# An antibody Fv on the helical face of a bacterial monooxygenase

The binder covers a mostly helical surface of a bacterial antibiotic biosynthesis monooxygenase and reaches onto an adjoining strand and loop. Leucine, alanine and proline make much of this surface nonpolar, with polar and acidic side chains set among them. All the structures and binding outcomes described here come from a prediction model, and none is an experimental measurement.

Target sequence: MTIDRGILALLEAKPGKGEELAAFLEQGRALAAAEEGTVTWYAFKVSDTTYGIFDTFANEDGRQAHLTGAIPTALGNVAPDLLATDPDIRPVDVIAVK

Starting antibody: VH: QVQLQQSDAELVKPGASVKISCKASGYNFTKNVYHWVKQKPEQGLEWIGYILPYFDIIKYNEKFKGKATLTADKSSSTAYMQLNSLTSEDSAVYFCKMQPRGYWGQGTTLTVSS VL: DIVMTQSQKFMSTSLGNRVSVTCKASQNVFFLLAWFQQKPGQSPKTLIYSATKRKSGVPDRFTGSGSGTDFTLTINNVQSEDLAEYFCQQFFKTPHTFGGGTKLEIK

Here is the predicted structure of the unmutated complex.
């Protein structure tokens, strides 16, 4: 199985909402585990207000299913309360995996 | 403020096609997911499908494949649903709904009458 | 397809009472459940998203609870304007299916 593509999502929390965003991202783990086409999934914290998700896929079908799946749907519902700006969603090509 | 304005009610004959519009305002059109929902009296609500214009992703309820075609025009911030080969079973109110935040359009009544 | 069941099609209550509308999923939908209110002649209005989160502008007498397969919308201190039909919908997997609805009558 070749892991050759991913998505980097950057999330900017509203002031004071960082911990709440982190708790939401923890809930996303169970949703990601249920996604057959998602090979790896990481939620991470950069700073008190900057968070992100990095995930990888073996094919485009898996990436497209993720982009419109349960996690972005749930994120969209909480975004008005938690995010300062729209999520910054970047499809990526994976250059190397160990 | 987000608003979803749907096209006016339609009265059409069996066998025709109709294209219902859903114009979004007050937010970035392409980054949102636009859902379509059918409501018939006494039969409840049925999910038809969605379109995500930013990535050109379209998903259909299998029940509506071949019946419905979803498109979007990014320049006019408008999502469309075309319904083909109309029969009386297609008479319903059709809603568009935006994700995120769950805003609904006002509905478009379609009457298919011989 | 995930079947969403609202076992009570009709409910009747009096002003000021507390009512609970239930919704059961045929398989785990986690917290990906929303509740809608539809008044006669109007489009649906989102009340609750993510099972428990009240949408901005919705009175706090509306609360959502549950996760997994069993979900409840509770209306405290029922008001006359709460006369409506209430639907659940899951958005965990396509097709994003709805419950059959529960019509609330105010005596």
């Amino acid at each position: 199985m070749t892991i050759d593509r991913g998505i980097l999502a950057l999330l900017e929390a509203k002031p004071g909402k960082g911990e709440e965003l982190a708790a939401f991202l923890e809930q996303g783990r169970a949703l990601a585990a249920a996604e057959e086409g998602t090979v790896t999934w990481y939620a991470f914290k950069v700073s008190d207000t900057t968070y992100g998700i990095f995930d990888t896929f073996a094919n485009e079908d898996g990436r497209q299913a993720h982009l419109t799946g349960a996690i972005p749907t749930a994120l969209g519902n909480v975004a008005p309360d938690l995010l300062a700006t729209d999520p910054d969603i970047r499809p990526v090509d994976v250059i190397a995996v160990k | 403020q987000v608003q979803l304005q749907q096209s006016d009610a339609e009265l059409v004959k069996p066998g025709a096609s109709v294209k219902i519009s859903c114009k979004a305002s007050g937010y970035n059109f392409t980054k949102n997911v636009y859902h379509w929902v059918k409501q018939k009296p006494e039969q409840g609500l049925e999910w038809i499908g969605y379109i995500l214009p930013y990535f050109d992703i379209i998903k259909y309820n299998e029940k509506f494949k071949g019946k419905a075609t979803l498109t979007a025009d990014k320049s006019s911030s408008t999502a469309y649903m075309q319904l083909n080969s109309l029969t009386s079973e297609d008479s319903a109110v059709y809603f568009c709904k935006m994700q995120p935040r769950g805003y609904w359009g006002q509905g478009t009544t379609l009457t298919v009458s011989s | 397809d995930i079947v969403m069941t609202q076992s009570q099609k009709f409910m009747s209550t009096s002003l000021g009472n507390r009512v609970s509308v239930t919704c059961k999923a045929s398989q785990n939908v986690f917290f990906l459940l929303a509740w809608f209110q539809q008044k006669p002649g109007q489009s649906p209005k989102t009340l609750i998203y993510s099972a428990t989160k009240r949408k901005s502008g919705v009175p706090d007498r509306f609360t959502g609870s549950g996760s997994g397969t069993d979900f409840t919308l509770t209306i405290n201190n029922v008001q006359s304007e709460d006369l409506a039909e209430y639907f659940c919908q899951q958005f965990f997997k396509t097709p994003h299916t709805f419950g059959g609805g529960t019509k609330l009558e105010i005596k």

Binder residues are marked HC for the heavy chain or LC for the light chain, and residues without a prefix belong to the target. Numbering runs sequentially along each chain. Each step mutates the template, meaning the best design so far, and is compared with it.

## The heavy chain beside the strand and loop

The first step is HC F55→Y, in CDR-H2, where the phenylalanine lies against target L67, I89 and P91. The variant ranks worse and is set aside. The model cannot place it with confidence, but a plausible reading is that these nonpolar neighbours offer the added hydroxyl no hydrogen-bond partner.

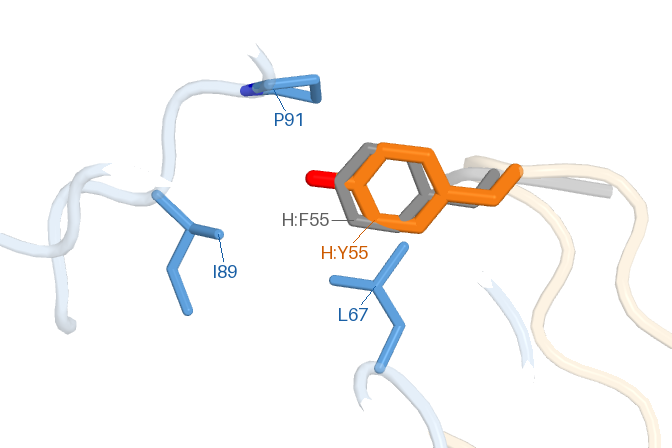
HC F55→Y, with the old side chain in gray, the new one in orange and target L67, I89 and P91 in blue. Dashes in these pictures mark polar contacts in a single prediction; the text goes by what most predictions agree on, which may be fewer bonds.

HC K31→D reverses the charge of a CDR-H1 lysine that just brushes target D86 and P87. Predicted affinity is lower, so the lysine stays. No reliable pose emerges, although repulsion between the new aspartate and target D86 would be a reasonable explanation.

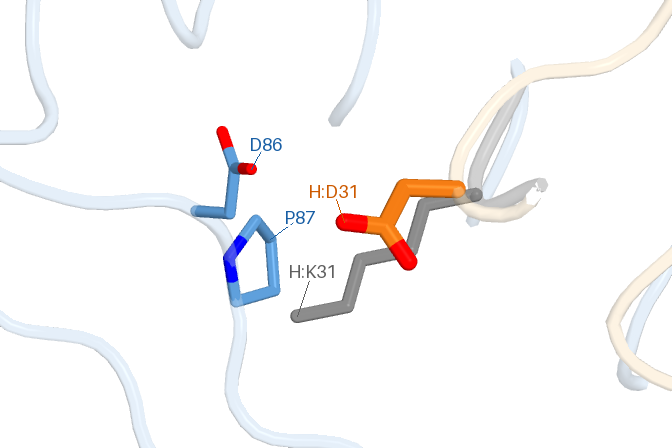
HC K31→D near target D86 and P87, with the variant laid onto the template's pose.

## The light chain across the helices

In CDR-L1, LC L32→F enlarges a side chain that nestles against target L31, A70 and A74. This is predicted to impair binding severely, and the template is unchanged. The variant has no dependable modelled position. Probably the leucine already fills the available space, leaving too little for a rigid ring.

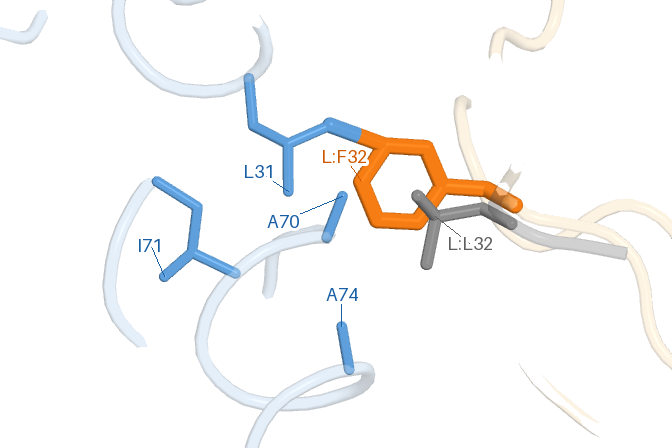
LC L32→F among target L31, A70, I71 and A74.

Next door, LC F31→L replaces a ring resting on target Q27, L31 and A74. The two designs rank about the same, and the template keeps its phenylalanine. The leucine makes no consistent contact, and LC F30 also loses target A30, which suggests that these contacts contribute little here.

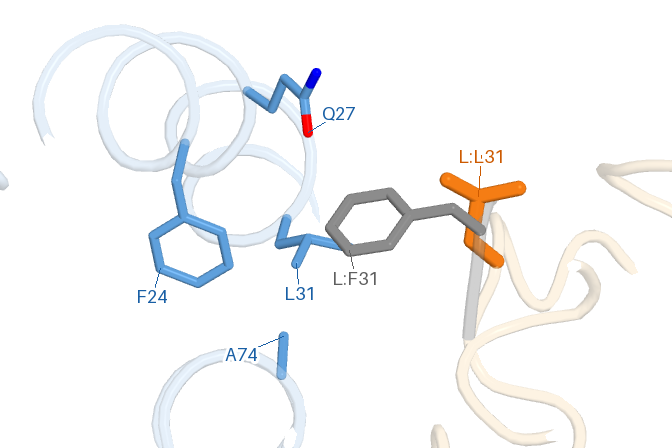
LC F31→L with target F24, Q27, L31 and A74.

LC F30→L/LC S50→F alters two loops. The CDR-L1 phenylalanine covers target A30, L31 and A34, while the CDR-L2 serine only grazes target N77. The pair ranks far worse and is dropped. With no trustworthy pose, the cause could be lost contact at the first position, crowding at the second, or both.

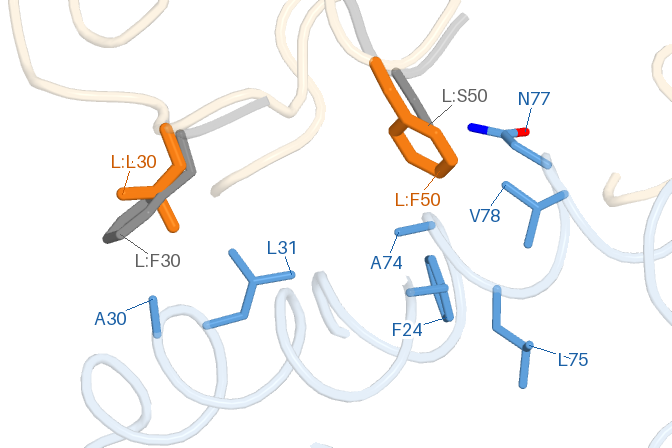
LC F30→L/LC S50→F laid onto the template's pose, near target A30, L31, A74, N77 and V78.

In CDR-L3, LC F92→S exchanges a ring that touches target A34 for a small polar group. Predicted affinity is much lower, and the mutation is not kept. The model finds no convincing placement, perhaps because serine cannot cover this nonpolar part of the helix.

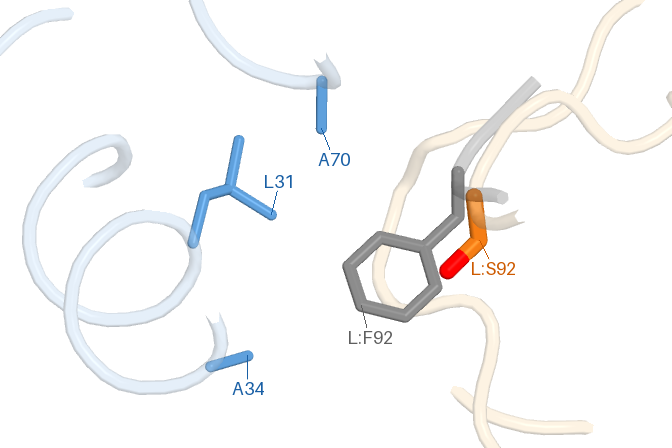
LC F92→S superimposed on the template's pose, beside target L31, A34 and A70.

HC Y27→D/LC F92→D introduces two aspartates, replacing a CDR-H1 tyrosine with no persistent target contact and the same ring beside target A34. The combination is predicted to impair binding greatly, leaving the template as it is. Its pose is uncertain. A charge against a nonpolar surface is probably costly, but losing the tyrosine could also disturb its own loop, and the two effects cannot be separated.

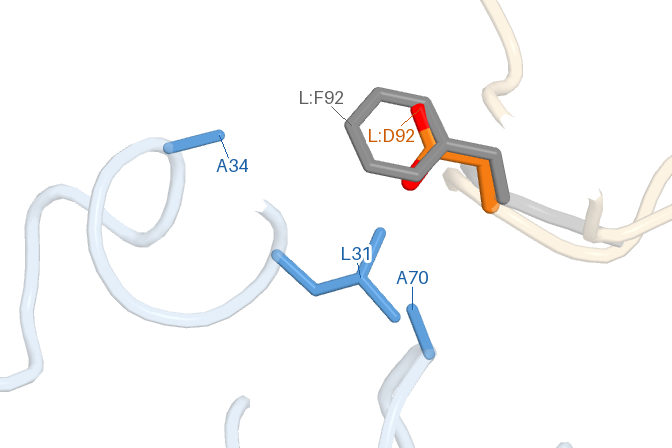
The LC F92→D mutation with target L31, A34 and A70.

LC F92→Y retains the ring that meets target A34 and adds only a hydroxyl. It ranks worse, so the starting design remains the template. Again the complex is not confidently modelled. The penalty is smaller than for serine, consistent with a site that prefers nonpolar character and gets some of it from tyrosine.

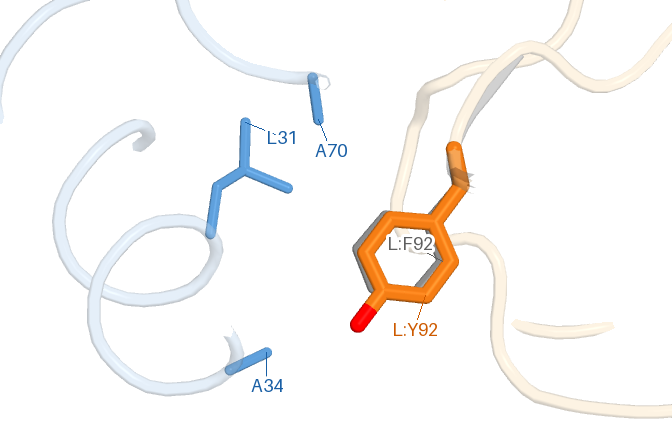
LC F92→Y next to target L31, A34 and A70.

## CDR-H3 and the light-chain flank

HC P100→Y puts a large aromatic residue into CDR-H3, where the proline contacts only target G76. Predicted affinity is much higher, and this variant becomes the template.

The tyrosine spans target L75, G76, P87 and I89, linking helix to loop and strand, and the antibody shifts on the surface. Salt bridges appear from HC K31 to target D88 and from HC R101 to target D86, while HC Q99 hydrogen-bonds to the backbone of target P72. In exchange, HC L52 leaves target T68, LC F30 leaves target A34, and LC F31 leaves target A74. Glycine has no side chain, so the ring probably fills open space beside target G76, with the new polar contacts adding to the gain.

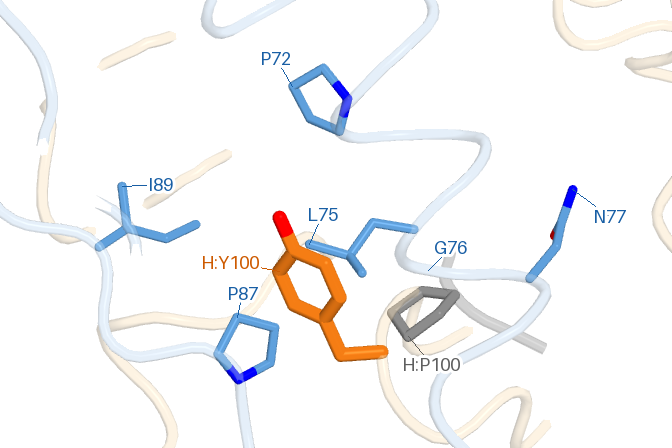
HC P100→Y among target P72, L75, G76, N77, P87 and I89.

HC Y100→L/LC F92→V makes two aromatic positions aliphatic. The tyrosine sits against target L75, G76, P87 and I89, and the phenylalanine now rests on target L31. This design ranks far worse and is discarded. The leucine contacts only target D86 and P87, the valine hardly reaches target A70, and the salt bridge from HC K31 to target D88 disappears. Losing the tyrosine's reach is a likely cause, though the valine may contribute too.

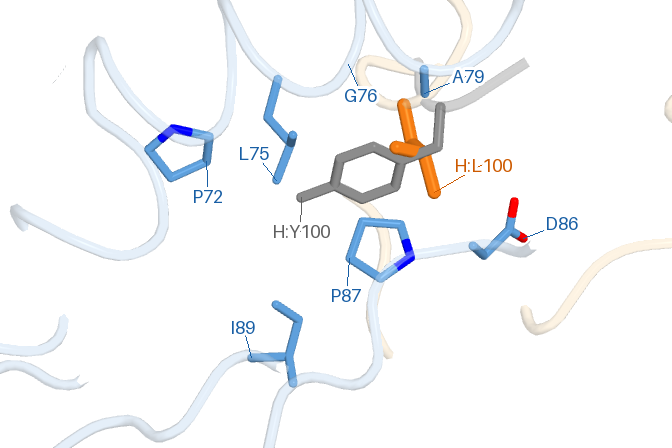
The HC Y100→L mutation with target L75, G76, D86, P87 and I89.

LC F30→L/LC F92→L replaces two rings that both lean on target L31. Together the mutations are predicted to improve binding, and both enter the template. Each leucine only skims target L31, with LC L92 also brushing target A70, so the contacts do not readily explain the gain. Smaller nonpolar side chains may accommodate the shifted pose more easily, but neither can be credited alone. LC F30→L has now appeared in pairs with opposite outcomes, so its partner mutation or the template seems to matter.

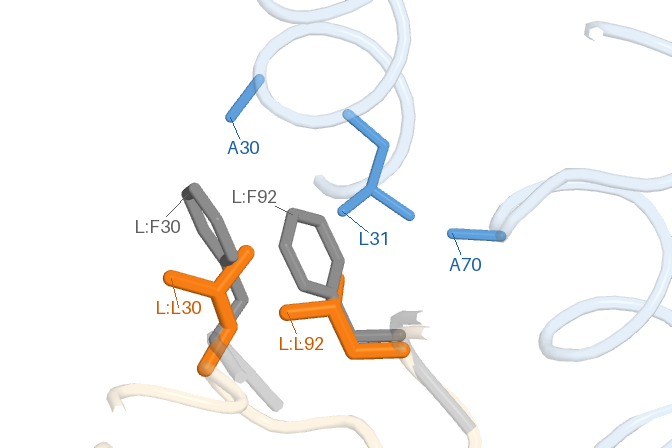
LC F30→L/LC F92→L around target A30, L31 and A70.

HC Y100→S keeps a hydroxyl but removes the ring lying across target L75, G76, P87 and I89. The variant ranks far worse, and tyrosine is retained. No secure pose is found. Serine is presumably too short to span the site, and a hydroxyl alone appears to be no substitute.

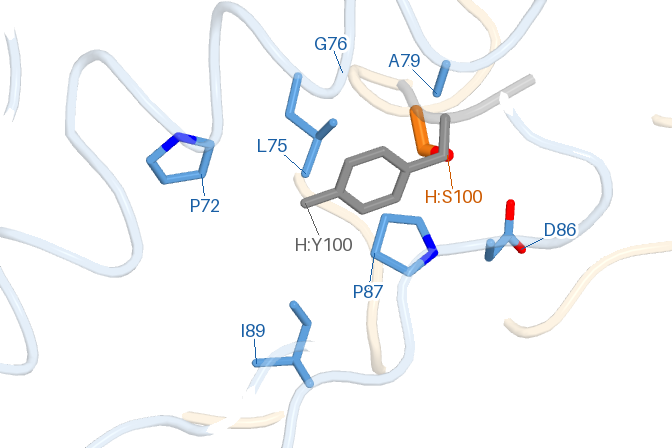
HC Y100→S beside target L75, G76, P87 and I89.

HC Y100→K offers the same patch, from target L75 and G76 to P87 and I89, a long, flexible, charged side chain. Predicted affinity is far lower, so the template stands. The model cannot settle on a placement. Even with target D86 nearby, length and positive charge apparently cannot replace a broad aromatic face.

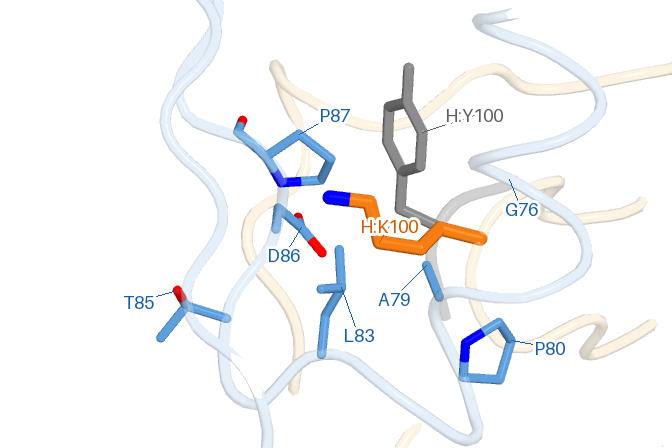
HC Y100→K laid onto the template's pose, near target G76, A79, P80, D86 and P87.

## CDR-H2 and CDR-L2 at the edges

HC F55→I substitutes a branched aliphatic group for the ring against target L67, I89 and P91. The mutation is predicted to impair binding substantially and is not carried forward. Isoleucine keeps target L67 and P91 but loses I89. Taken with the tyrosine variant, this suggests that the patch needs both the reach of a ring and a nonpolar tip.

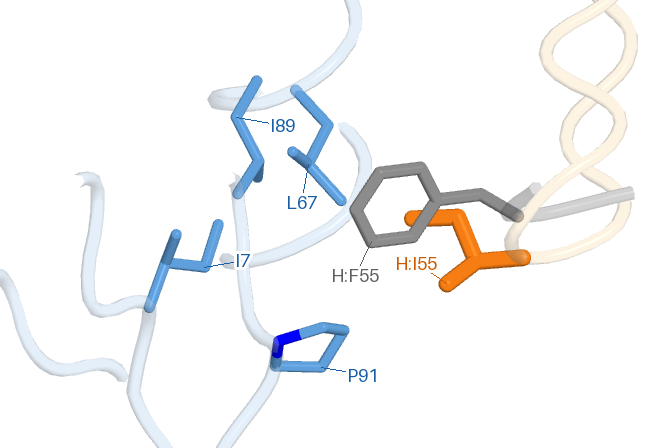
HC F55→I with target I7, L67, I89 and P91.

In CDR-L2, LC S56→K changes a residue whose backbone hydrogen-bonds to target D81. It ranks worse, and serine stays. The backbone bond survives, but the lysine forms no salt bridge, and LC L32 loses contact with target A74. A positive charge near an acid seems to bring little unless it can engage that acid, although the reason for the loss is unclear.

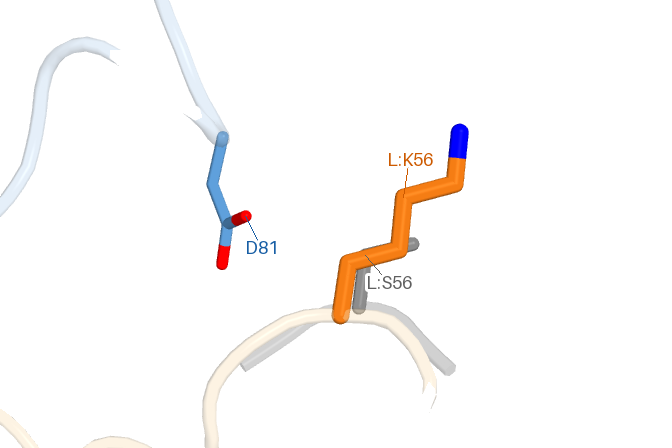
LC S56→K beside target D81.

HC I57→F/HC Q99→N enlarges a CDR-H2 residue touching target Q64 and L67, and shortens the CDR-H3 glutamine that bonds to the backbone of target P72 and contacts target G76. Predicted affinity is much lower, and neither mutation is kept.

The phenylalanine meets target E60 and Q64 but leaves L67, while the asparagine loses the hydrogen bond and only grazes target P72, T73 and G76. HC Y50 gains a hydrogen bond to target T68 and HC L52 picks up target L67. However, HC K31 loses its salt bridge to target D88, HC F55 loses target I89, and LC F91 loses target N77. Either the added bulk or the shorter amide could be driving this rearrangement.

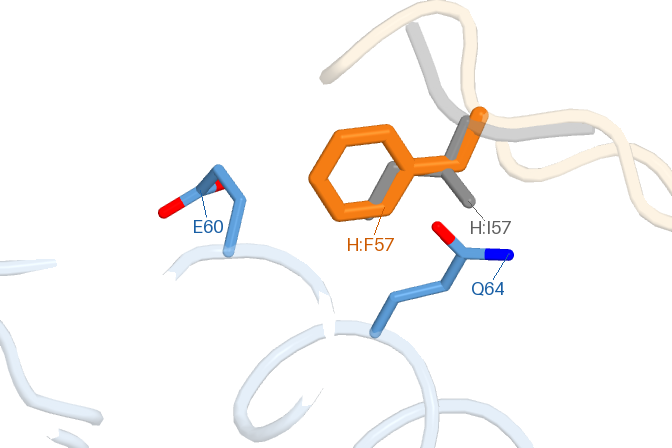
The HC I57→F mutation near target E60 and Q64, with the old binder laid onto the new pose.

LC K55→R exchanges one positive side chain for another in CDR-L2, where the lysine makes only glancing contact with target P80 and D81. The variant ranks better and becomes the template. Arginine lies along target P80, forms a salt bridge with target D81 and hydrogen-bonds to the backbone of target N77, while LC Y49 gives up its hydrogen bond to target D81. Since the charge is unchanged, the gain probably comes from the flat guanidinium group, which can engage several partners at once.

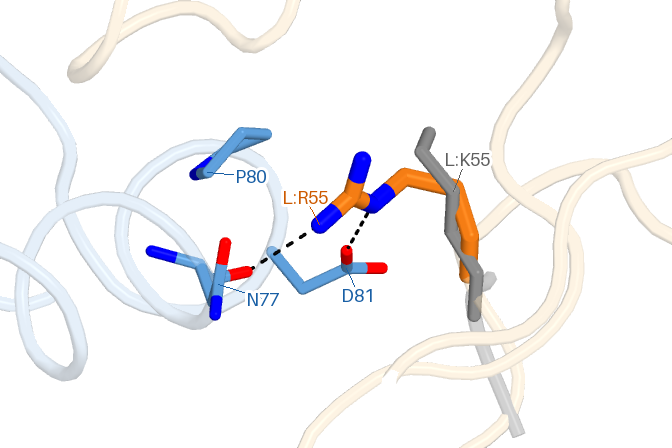
LC K55→R with target N77, P80 and D81.

## The interface as a whole

The best design carries HC P100→Y/LC F30→L/LC K55→R/LC F92→L. It ranks far better than the starting antibody, and its interface is predicted with confidence.

Final sequence: VH: QVQLQQSDAELVKPGASVKISCKASGYNFTKNVYHWVKQKPEQGLEWIGYILPYFDIIKYNEKFKGKATLTADKSSSTAYMQLNSLTSEDSAVYFCKMQYRGYWGQGTTLTVSS VL: DIVMTQSQKFMSTSLGNRVSVTCKASQNVLFLLAWFQQKPGQSPKTLIYSATKRRSGVPDRFTGSGSGTDFTLTINNVQSEDLAEYFCQQFLKTPHTFGGGTKLEIK

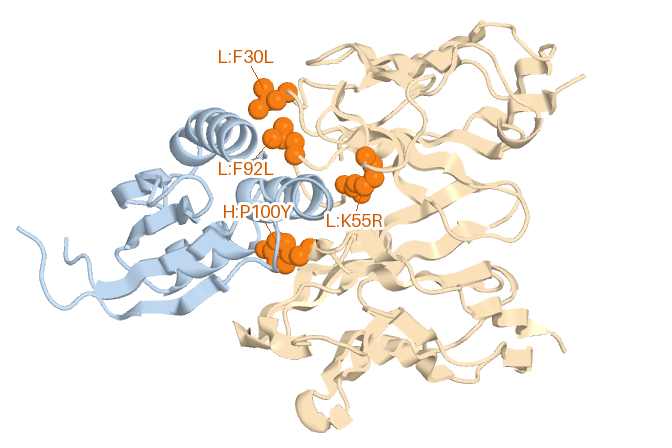
The whole final complex, with the target in pale blue, the binder in pale orange and side chains that differ from the start as orange spheres.

The predictions favor an interface built on two heavy-chain rings: tyrosine at HC 100, spanning target L75, G76, P87 and I89, and phenylalanine at HC 55, against target I7, L67, I89 and P91. HC I57 and HC Q99 are best retained, though they are tested only together. On the light chain, LC 32 suits a leucine against target L31 and A74. Leucines at LC 30 and LC 92 are favored as a pair with the CDR-H3 tyrosine in place, and the ring at LC 31 appears dispensable in the starting pose.

Along the acidic rim, the predictions favor positive side chains that reach their partners, as LC R55 does with target D81 and HC R101 with target D86. They argue against replacing either heavy-chain ring, putting phenylalanine at LC 32, making LC 92 polar, placing an acid at HC 31, or adding a lysine at LC 56 simply because an aspartate is nearby.